Mutating a minibinder against a Parcubacteria carrier domain-containing protein

The target was a carrier domain-containing protein from the Parcubacteria group: MNGLYGVCRFPKTFPRQNGFVMDKVTEIIVRVFKVPASAVIPSMSPETIPTWDSMNYLLFISELERAFGIQFSIDEVMNAKSLGDLLRVMREKGVVL

The starting minibinder had 71 residues: MSPAERRETERKLARLNESFDDYARKLKNSYEEVEKSGNPSPEKLKQTDEYKEKAKELLKEMKEALNKLLA

Folding the sequences together gives this model.
């Protein structure tokens, strides 16, 4: 009995990489858009988030580019309608989500 | 960055954002007009391209200004 309580073993595996990427994306959104973490869902958009104006959106884009070493084109910036759209583009650029 | 430099960069960013919003709206409207048209004129297509190129330039300048503020 005592041998089971004396050793704490963790699995060698960690959560999938996309969990860490989503934590970083969530942190950026909370800071840039000044929303609670509970508001960070794939459907969030300018239509649902009052603080999602063009300035904050472009700041968010710049923060993502910095954090993940990617670049968005003008069409990608203009065509994204939601967070989910941006996450899809990030996957296309090699970010593991 | 000094307070004065930060304030100047913030003013520049505000001007760039206003211009970018204007050209992004023109570009979006132009894309919609081209898509709805069965036969868009060469002048309309050229104008669309000009709006796109201007919006790209403004986005680049805004990213540069934002990077200075984040540094």
């Amino acid at each position: 009995m005592n041998g089971l309580y004396g050793v704490c073993r963790f699995p060698k595996t960690f959560p999938r990489q996309n969990g860490f990427v989503m934590d970083k994306v969530t942190e950026i959104i909370v800071r840039v858009f000044k929303v609670p973490a509970s508001a960070v869902i794939p459907s969030m958009s300018p239509e649902t988030i009052p603080t999602w104006d063009s300035m904050n959106y472009l700041l968010f884009i710049s923060e993502l580019e910095r954090a993940f070493g990617i670049q968005f084109s003008i069409d990608e910036v203009m065509n994204a309608k939601s967070l989910g759209d941006l996450l899809r583009v990030m996957r296309e650029k090699g970010v593991v989500l | 960055m000094s307070p004065a430099e930060r304030r100047e960069t913030e003013r520049k960013l505000a001007r760039l954002n206003e211009s970018f919003d204007d050209y992004a709206r023109k570009l979006k409207n132009s894309y919609e007009e081209v898509e709805k048209s069965g036969n868009p004129s060469p002048e309309k297509l050229k104008q669309t391209d000009e709006y796109k190129e201007k919006a790209k330039e403004l986005l680049k300048e805004m990213k540069e200004a934002l990077n200075k503020l984040l540094a």

All structures and binding changes described here were computed predictions, not measurements.

1. The first mutant changed binder F to I at position 20, A to G at 55 and L to M at 70. Predicted binding fell far below that of the starting design, which remained the parent (the best design so far). Binder F20 had rested against target L58 and I74, A55 against I74, and L70 against target L59, E63 and R66. The mutant could not be placed reliably, so no single mutation could be blamed.

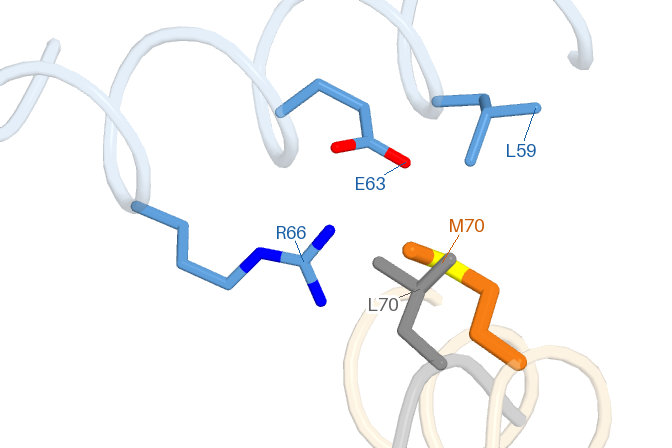
L to M at binder position 70 beside target L59, E63 and R66, with the old side chain gray, the new one orange and target residues blue. Throughout, dashed lines are the polar contacts of just the one model drawn; the text goes by what most predictions agree on, which may be fewer bonds.

2. With N to K at position 17, K to R at 26 and N to E at 67, the binder was modelled as much looser than the parent. Binder N17 had hydrogen-bonded to target S54 and touched M55, N67 had hydrogen-bonded to target S62, and K26 had no regular partner. Replacing both neutral amides with charges may have been too disruptive, but there was no dependable structure to check.

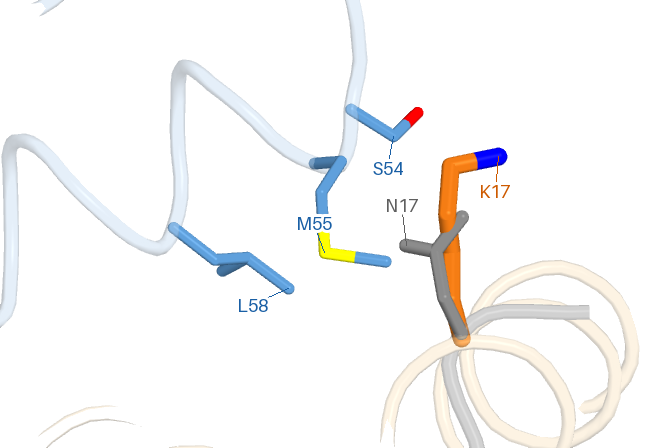
N to K at binder position 17, with target S54, M55 and L58.

3. The takeaway for K to Q at position 12, N to K at 17 and L to Y at 59 was that predicted binding deteriorated. Binder position 12 stayed off the interface, while K17 touched target S54 and M55 without the old hydrogen bond. Binder Y59 kept the leucine's contacts with target L58 and I74 and added V77, but binder K52 and A55 came away from I74. The missing bond, the larger ring or both could have been responsible.

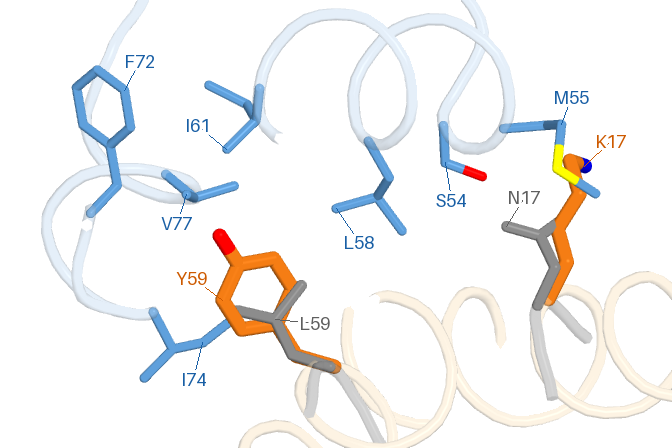
L to Y at binder position 59 and N to K at 17, with target S54, M55, L58, I74 and V77.

4. On its own, N to E at position 67 was expected to leave binding about as it was, and the parent was kept. The glutamate lost the asparagine's hydrogen bond to target S62 and found no lasting replacement. That bond therefore seemed dispensable, and this mutation alone was unlikely to explain mutant 2.

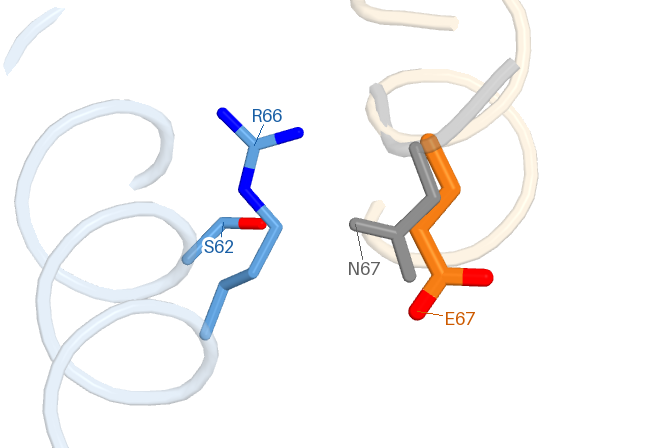
N to E at binder position 67, with target S62 and R66.

5. The form with A to I at position 24, K to W at 63 and L to N at 66 performed far worse than the parent in the prediction. Binder A24 had touched target M78, K63 had formed a salt bridge with target E65 and a hydrogen bond to the F72 backbone, and L66 had covered target L58 and L59. A polar amide would suit those leucines poorly, though with three mutations and no trustworthy complex, that remained a guess.

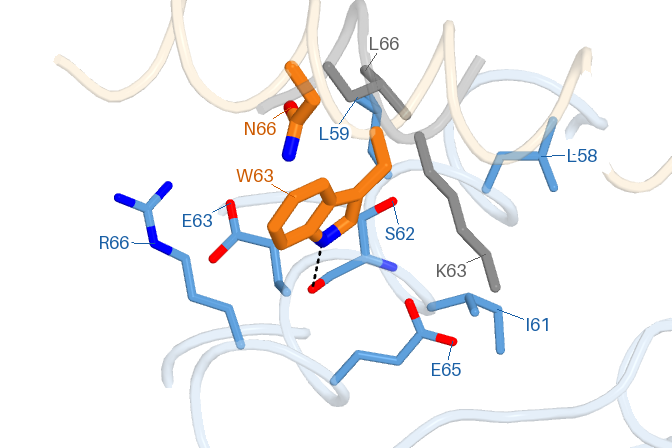
K to W at binder position 63 and L to N at 66, with target L58, L59, I61, S62 and E65.

6. With only L to F at position 59, computed binding was poorer. The binder's leucine had lain against target L58 and I74, whereas the phenylalanine kept L58 and traded I74 for I61. Together with the tyrosine in mutant 3, this suggested that the site had little room for a ring, however hydrophobic.

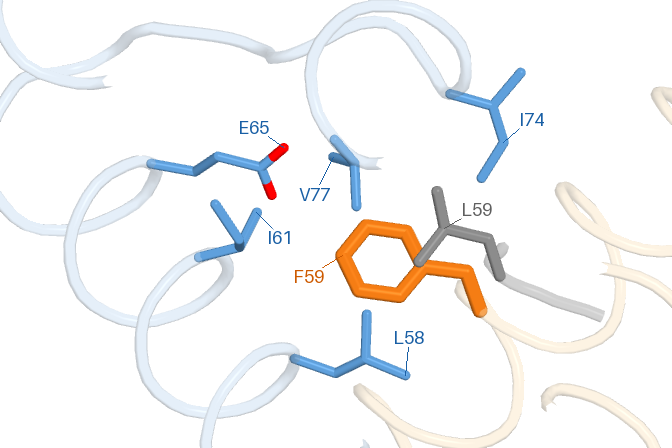
L to F at binder position 59, with target L58, I61, E65, I74 and V77.

7. Putting K to L at position 28, A to F at 55 and K to E at 56 on the binder sent predicted binding sharply down. Binder K28 had only grazed target M78, while A55 and K56 had both leaned on target I74. No convincing arrangement emerged. Crowding at I74 and a new negative charge near target D75 were both possible causes.

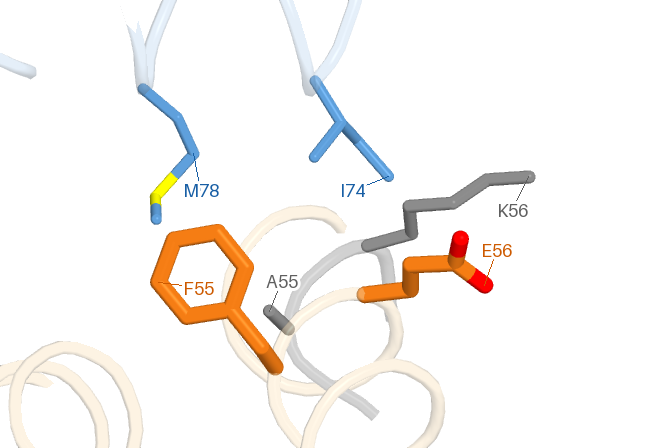
A to F at binder position 55 and K to E at 56, with target I74 and M78.

8. After L to Y at position 27, the binder was modelled as roughly on par with the parent, which stayed in place. The tyrosine preserved the leucine's contact with target M78 and hydrogen-bonded to target D75, but binder Y31 lost its own bond to D75. One hydroxyl appeared to have replaced another for no net gain.

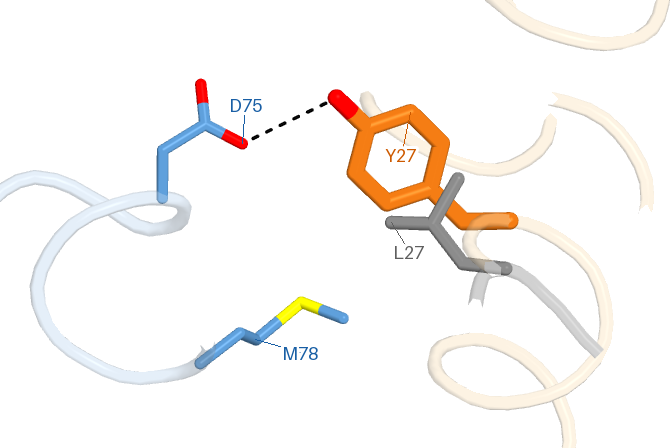
L to Y at binder position 27, with target D75 and M78.

9. For A to F at position 55 with K to R at 56, the prediction was that binding deteriorated. Both positions still touched target I74, and the new ring also reached M78. Meanwhile, binder F20 left target I74 and picked up S54. The added bulk may have disturbed the fit nearby, although neither mutation was tested alone.

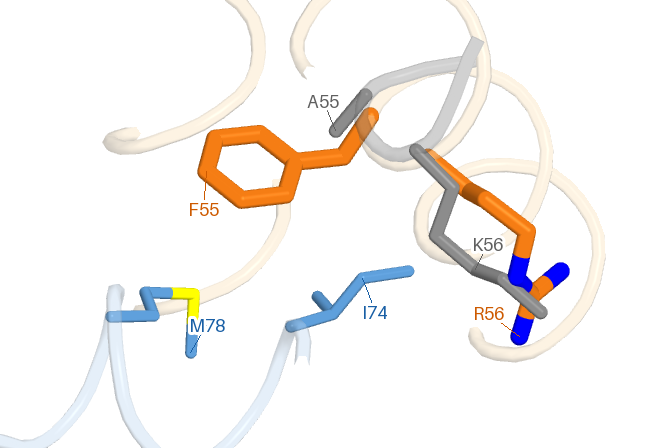
A to F at binder position 55 and K to R at 56, with target I74 and M78.

10. Combining A to D at position 14, F to V at 20 and K to L at 56 was expected to weaken binding greatly. Binder A14 had brushed target M55, F20 had spanned target L58 and I74, and K56 had met I74. Like mutant 1, this one shrank F20 and had no reliable placement, hinting that the ring mattered without proving it.

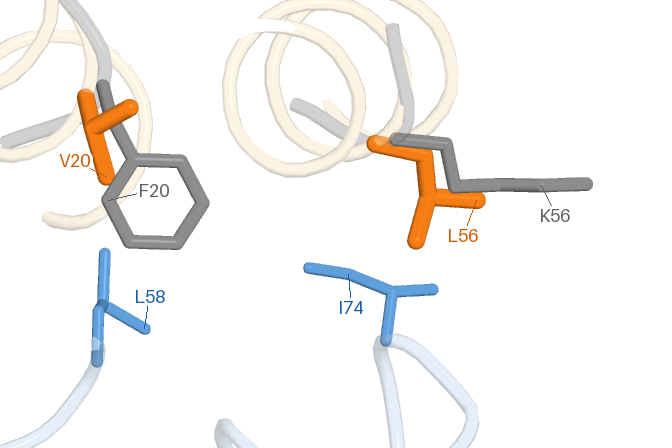
K to L at binder position 56 and F to V at 20, laid onto the parent's pose, with target L58 and I74.

11. The form with L to A at position 59 was predicted to perform better against the target, and it became the parent. The alanine only skimmed target L58, I74 and M78, where the leucine had pressed on the first two, and the binder shifted. Binder K56 gained a salt bridge to target D75, and F20 exchanged target I74 for S54 and M78. Binder L27 and Y31 let go of target M78 and D75, respectively. A small side chain probably let the helices settle more favorably, consistent with the poor showing of rings here.

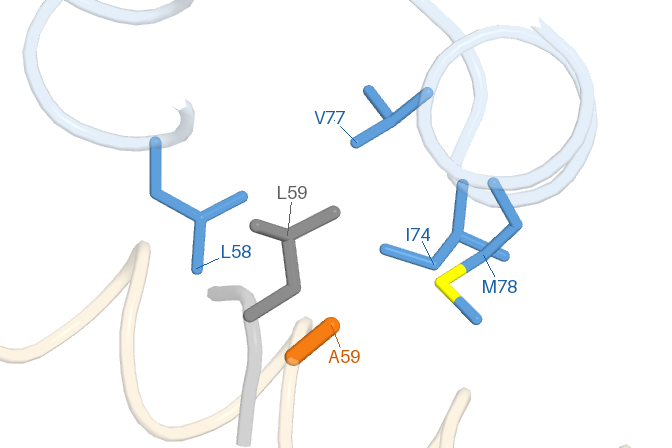
L to A at binder position 59, with target L58, I74, V77 and M78.

12. Once K to D at position 28 and K to R at 56 were made, expected binding was much poorer than the new parent's. Binder position 28 had no stable contact either way. Binder R56 kept target I74 but lost the lysine's M78 contact and D75 salt bridge, while binder L66 gained target L59. The losses at 56 seemed the likelier cause, though the charge reversal at 28 could have contributed.

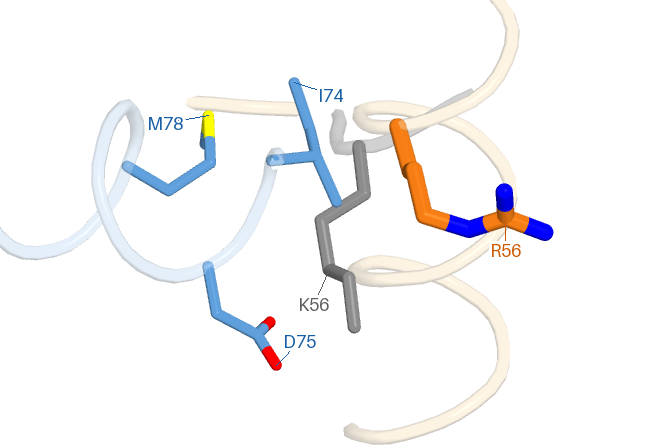
K to R at binder position 56, with target I74, D75 and M78.

13. K to Y at position 63 on the binder took predicted binding far down. The lysine's salt bridge to target E65 gave way to a hydrogen bond with the same residue and a contact with target S62. That exchange did not clearly explain so large a drop, but a rigid ring may have fitted poorly against the target helix.

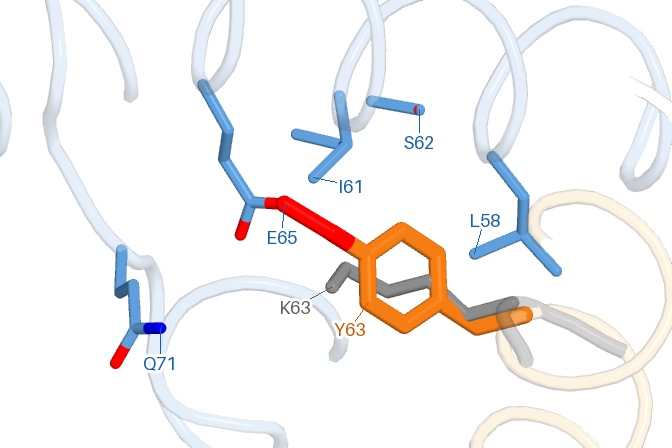
K to Y at binder position 63, with target L58, I61, S62, E65 and Q71.

14. With S to A at position 37 and K to L at 63, the binder was modelled as tighter, and both mutations were carried forward. Position 37 remained clear of the target. Binder L63 gave up the salt bridge to target E65 and nestled against L58 and I61, while binder L66 gained target L59 and L70 gained target S62 and E63. Hydrophobic packing plausibly outweighed the lost charge pair, though the leucine's effect was not isolated.

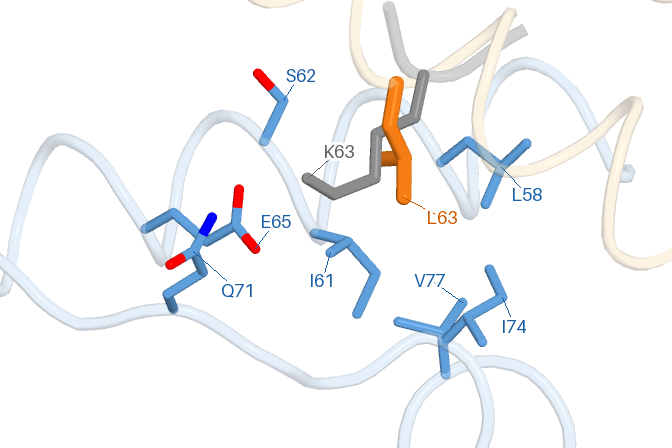
K to L at binder position 63, with target L58, I61, S62 and E65.

15. The upshot of R to A at position 25, K to R at 60 and E to Q at 61 was a steep deterioration in computed binding. Of these binder residues, only K60 had consistently touched the target, at I74. The mutant's position on the target was too uncertain to show what had changed.

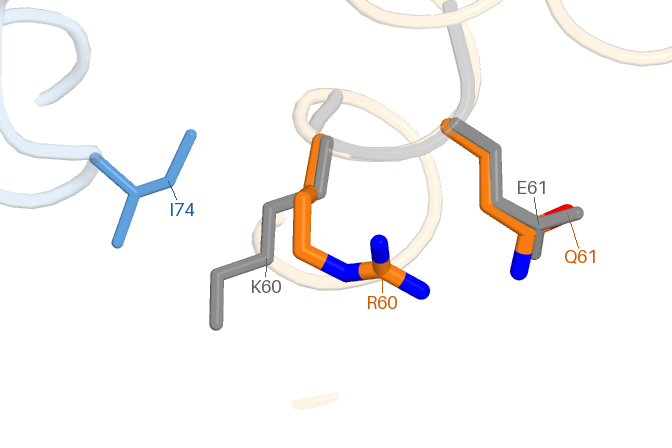
K to R at binder position 60 and E to Q at 61, laid onto the parent's pose, with target I74.

16. Together, D to F at position 22, S to A at 30 and K to R at 60 were expected to weaken binding severely. Binder positions 22 and 30 stayed out of contact, and R60 met target I74 as the lysine had, but binder K56 lost target M78. Arginine at 60 was a suspect because mutant 15 shared it, though it never appeared alone.

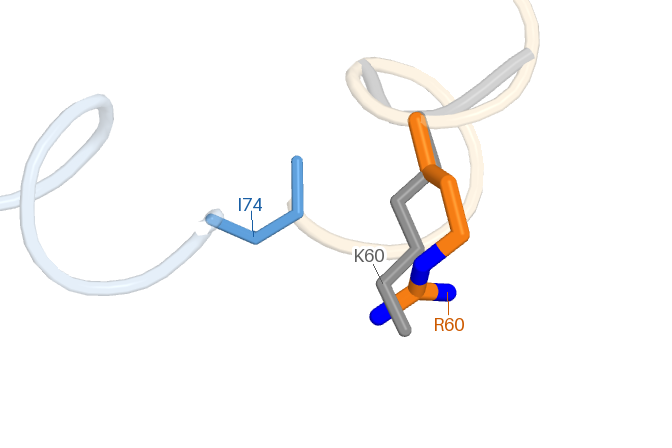
K to R at binder position 60, with target I74.

17. The form with E to K at position 35 was predicted to perform far worse than the parent. Neither side chain held a contact with the target, yet the binder adopted a different pose. The charge reversal may have acted at a distance, since local contacts offered no explanation.

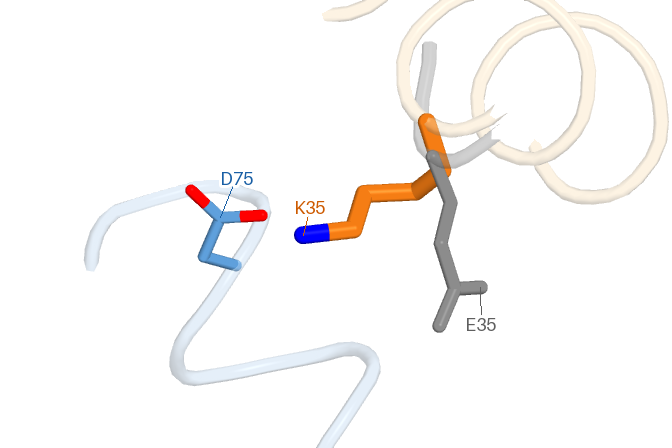
E to K at binder position 35, with the parent laid onto the mutant's pose and target D75 drawn.

18. When R to K at position 15, D to F at 22 and Y to E at 31 were made, predicted binding was better, and this mutant became the parent. None of these binder positions engaged the target steadily before or after, so contacts did not account for the gain. It did show that F22, also present in mutant 16, could be tolerated.

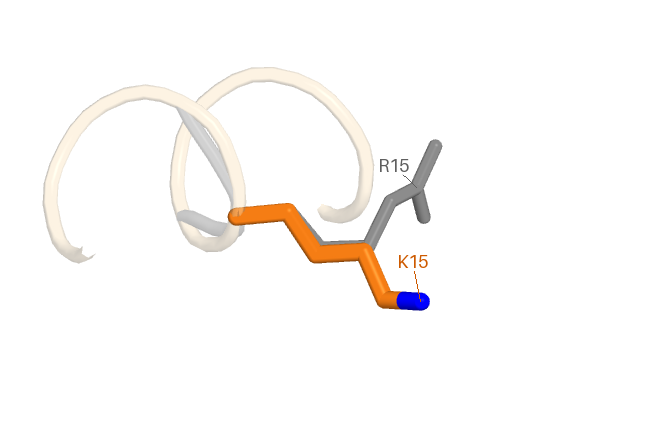
R to K at binder position 15, with no target residue near enough to draw.

The best design overall was mutant 18, predicted to bind far better than the start through a confidently modelled interface. It carried K15, F22, E31, A37, A59 and L63: MSPAERRETERKLAKLNESFDFYARKLKNSEEEVEKAGNPSPEKLKQTDEYKEKAKELAKEMLEALNKLLA

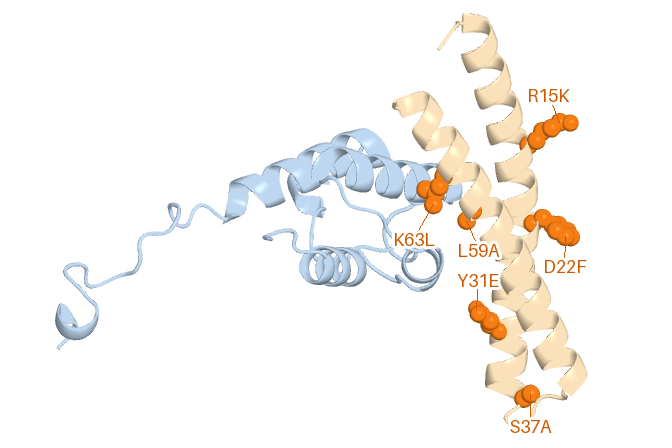
The final complex, with the target pale blue, the binder pale orange and side chains that differ from the start as orange spheres.

The predictions favored a binder that covered this target's hydrophobic helical surface with well-sized side chains and a few polar anchors. On the binder's first helix, that meant L13 against target M55, a large ring at 20 against target S54 and M78, and N17 and D21 hydrogen-bonding to target S54. On the second, nonpolar M62, L63, L66 and L70 together covered target M55, L58, L59 and I61, while lysine at 56 lay on target I74 and M78 and paired with D75. The bond from binder N67 to target S62 persisted, but had looked optional in the starting design.

The predictions also favored alanine over leucine or a ring at binder position 59, and apparently leucine over lysine or a ring at 63. They argued against lysine at 35, even though that position made no steady contact. Less certainly, because these mutations only came in combinations, they argued against shrinking binder F20, replacing K56, or placing lysine at 17, phenylalanine at 55, arginine at 60 or asparagine at 66.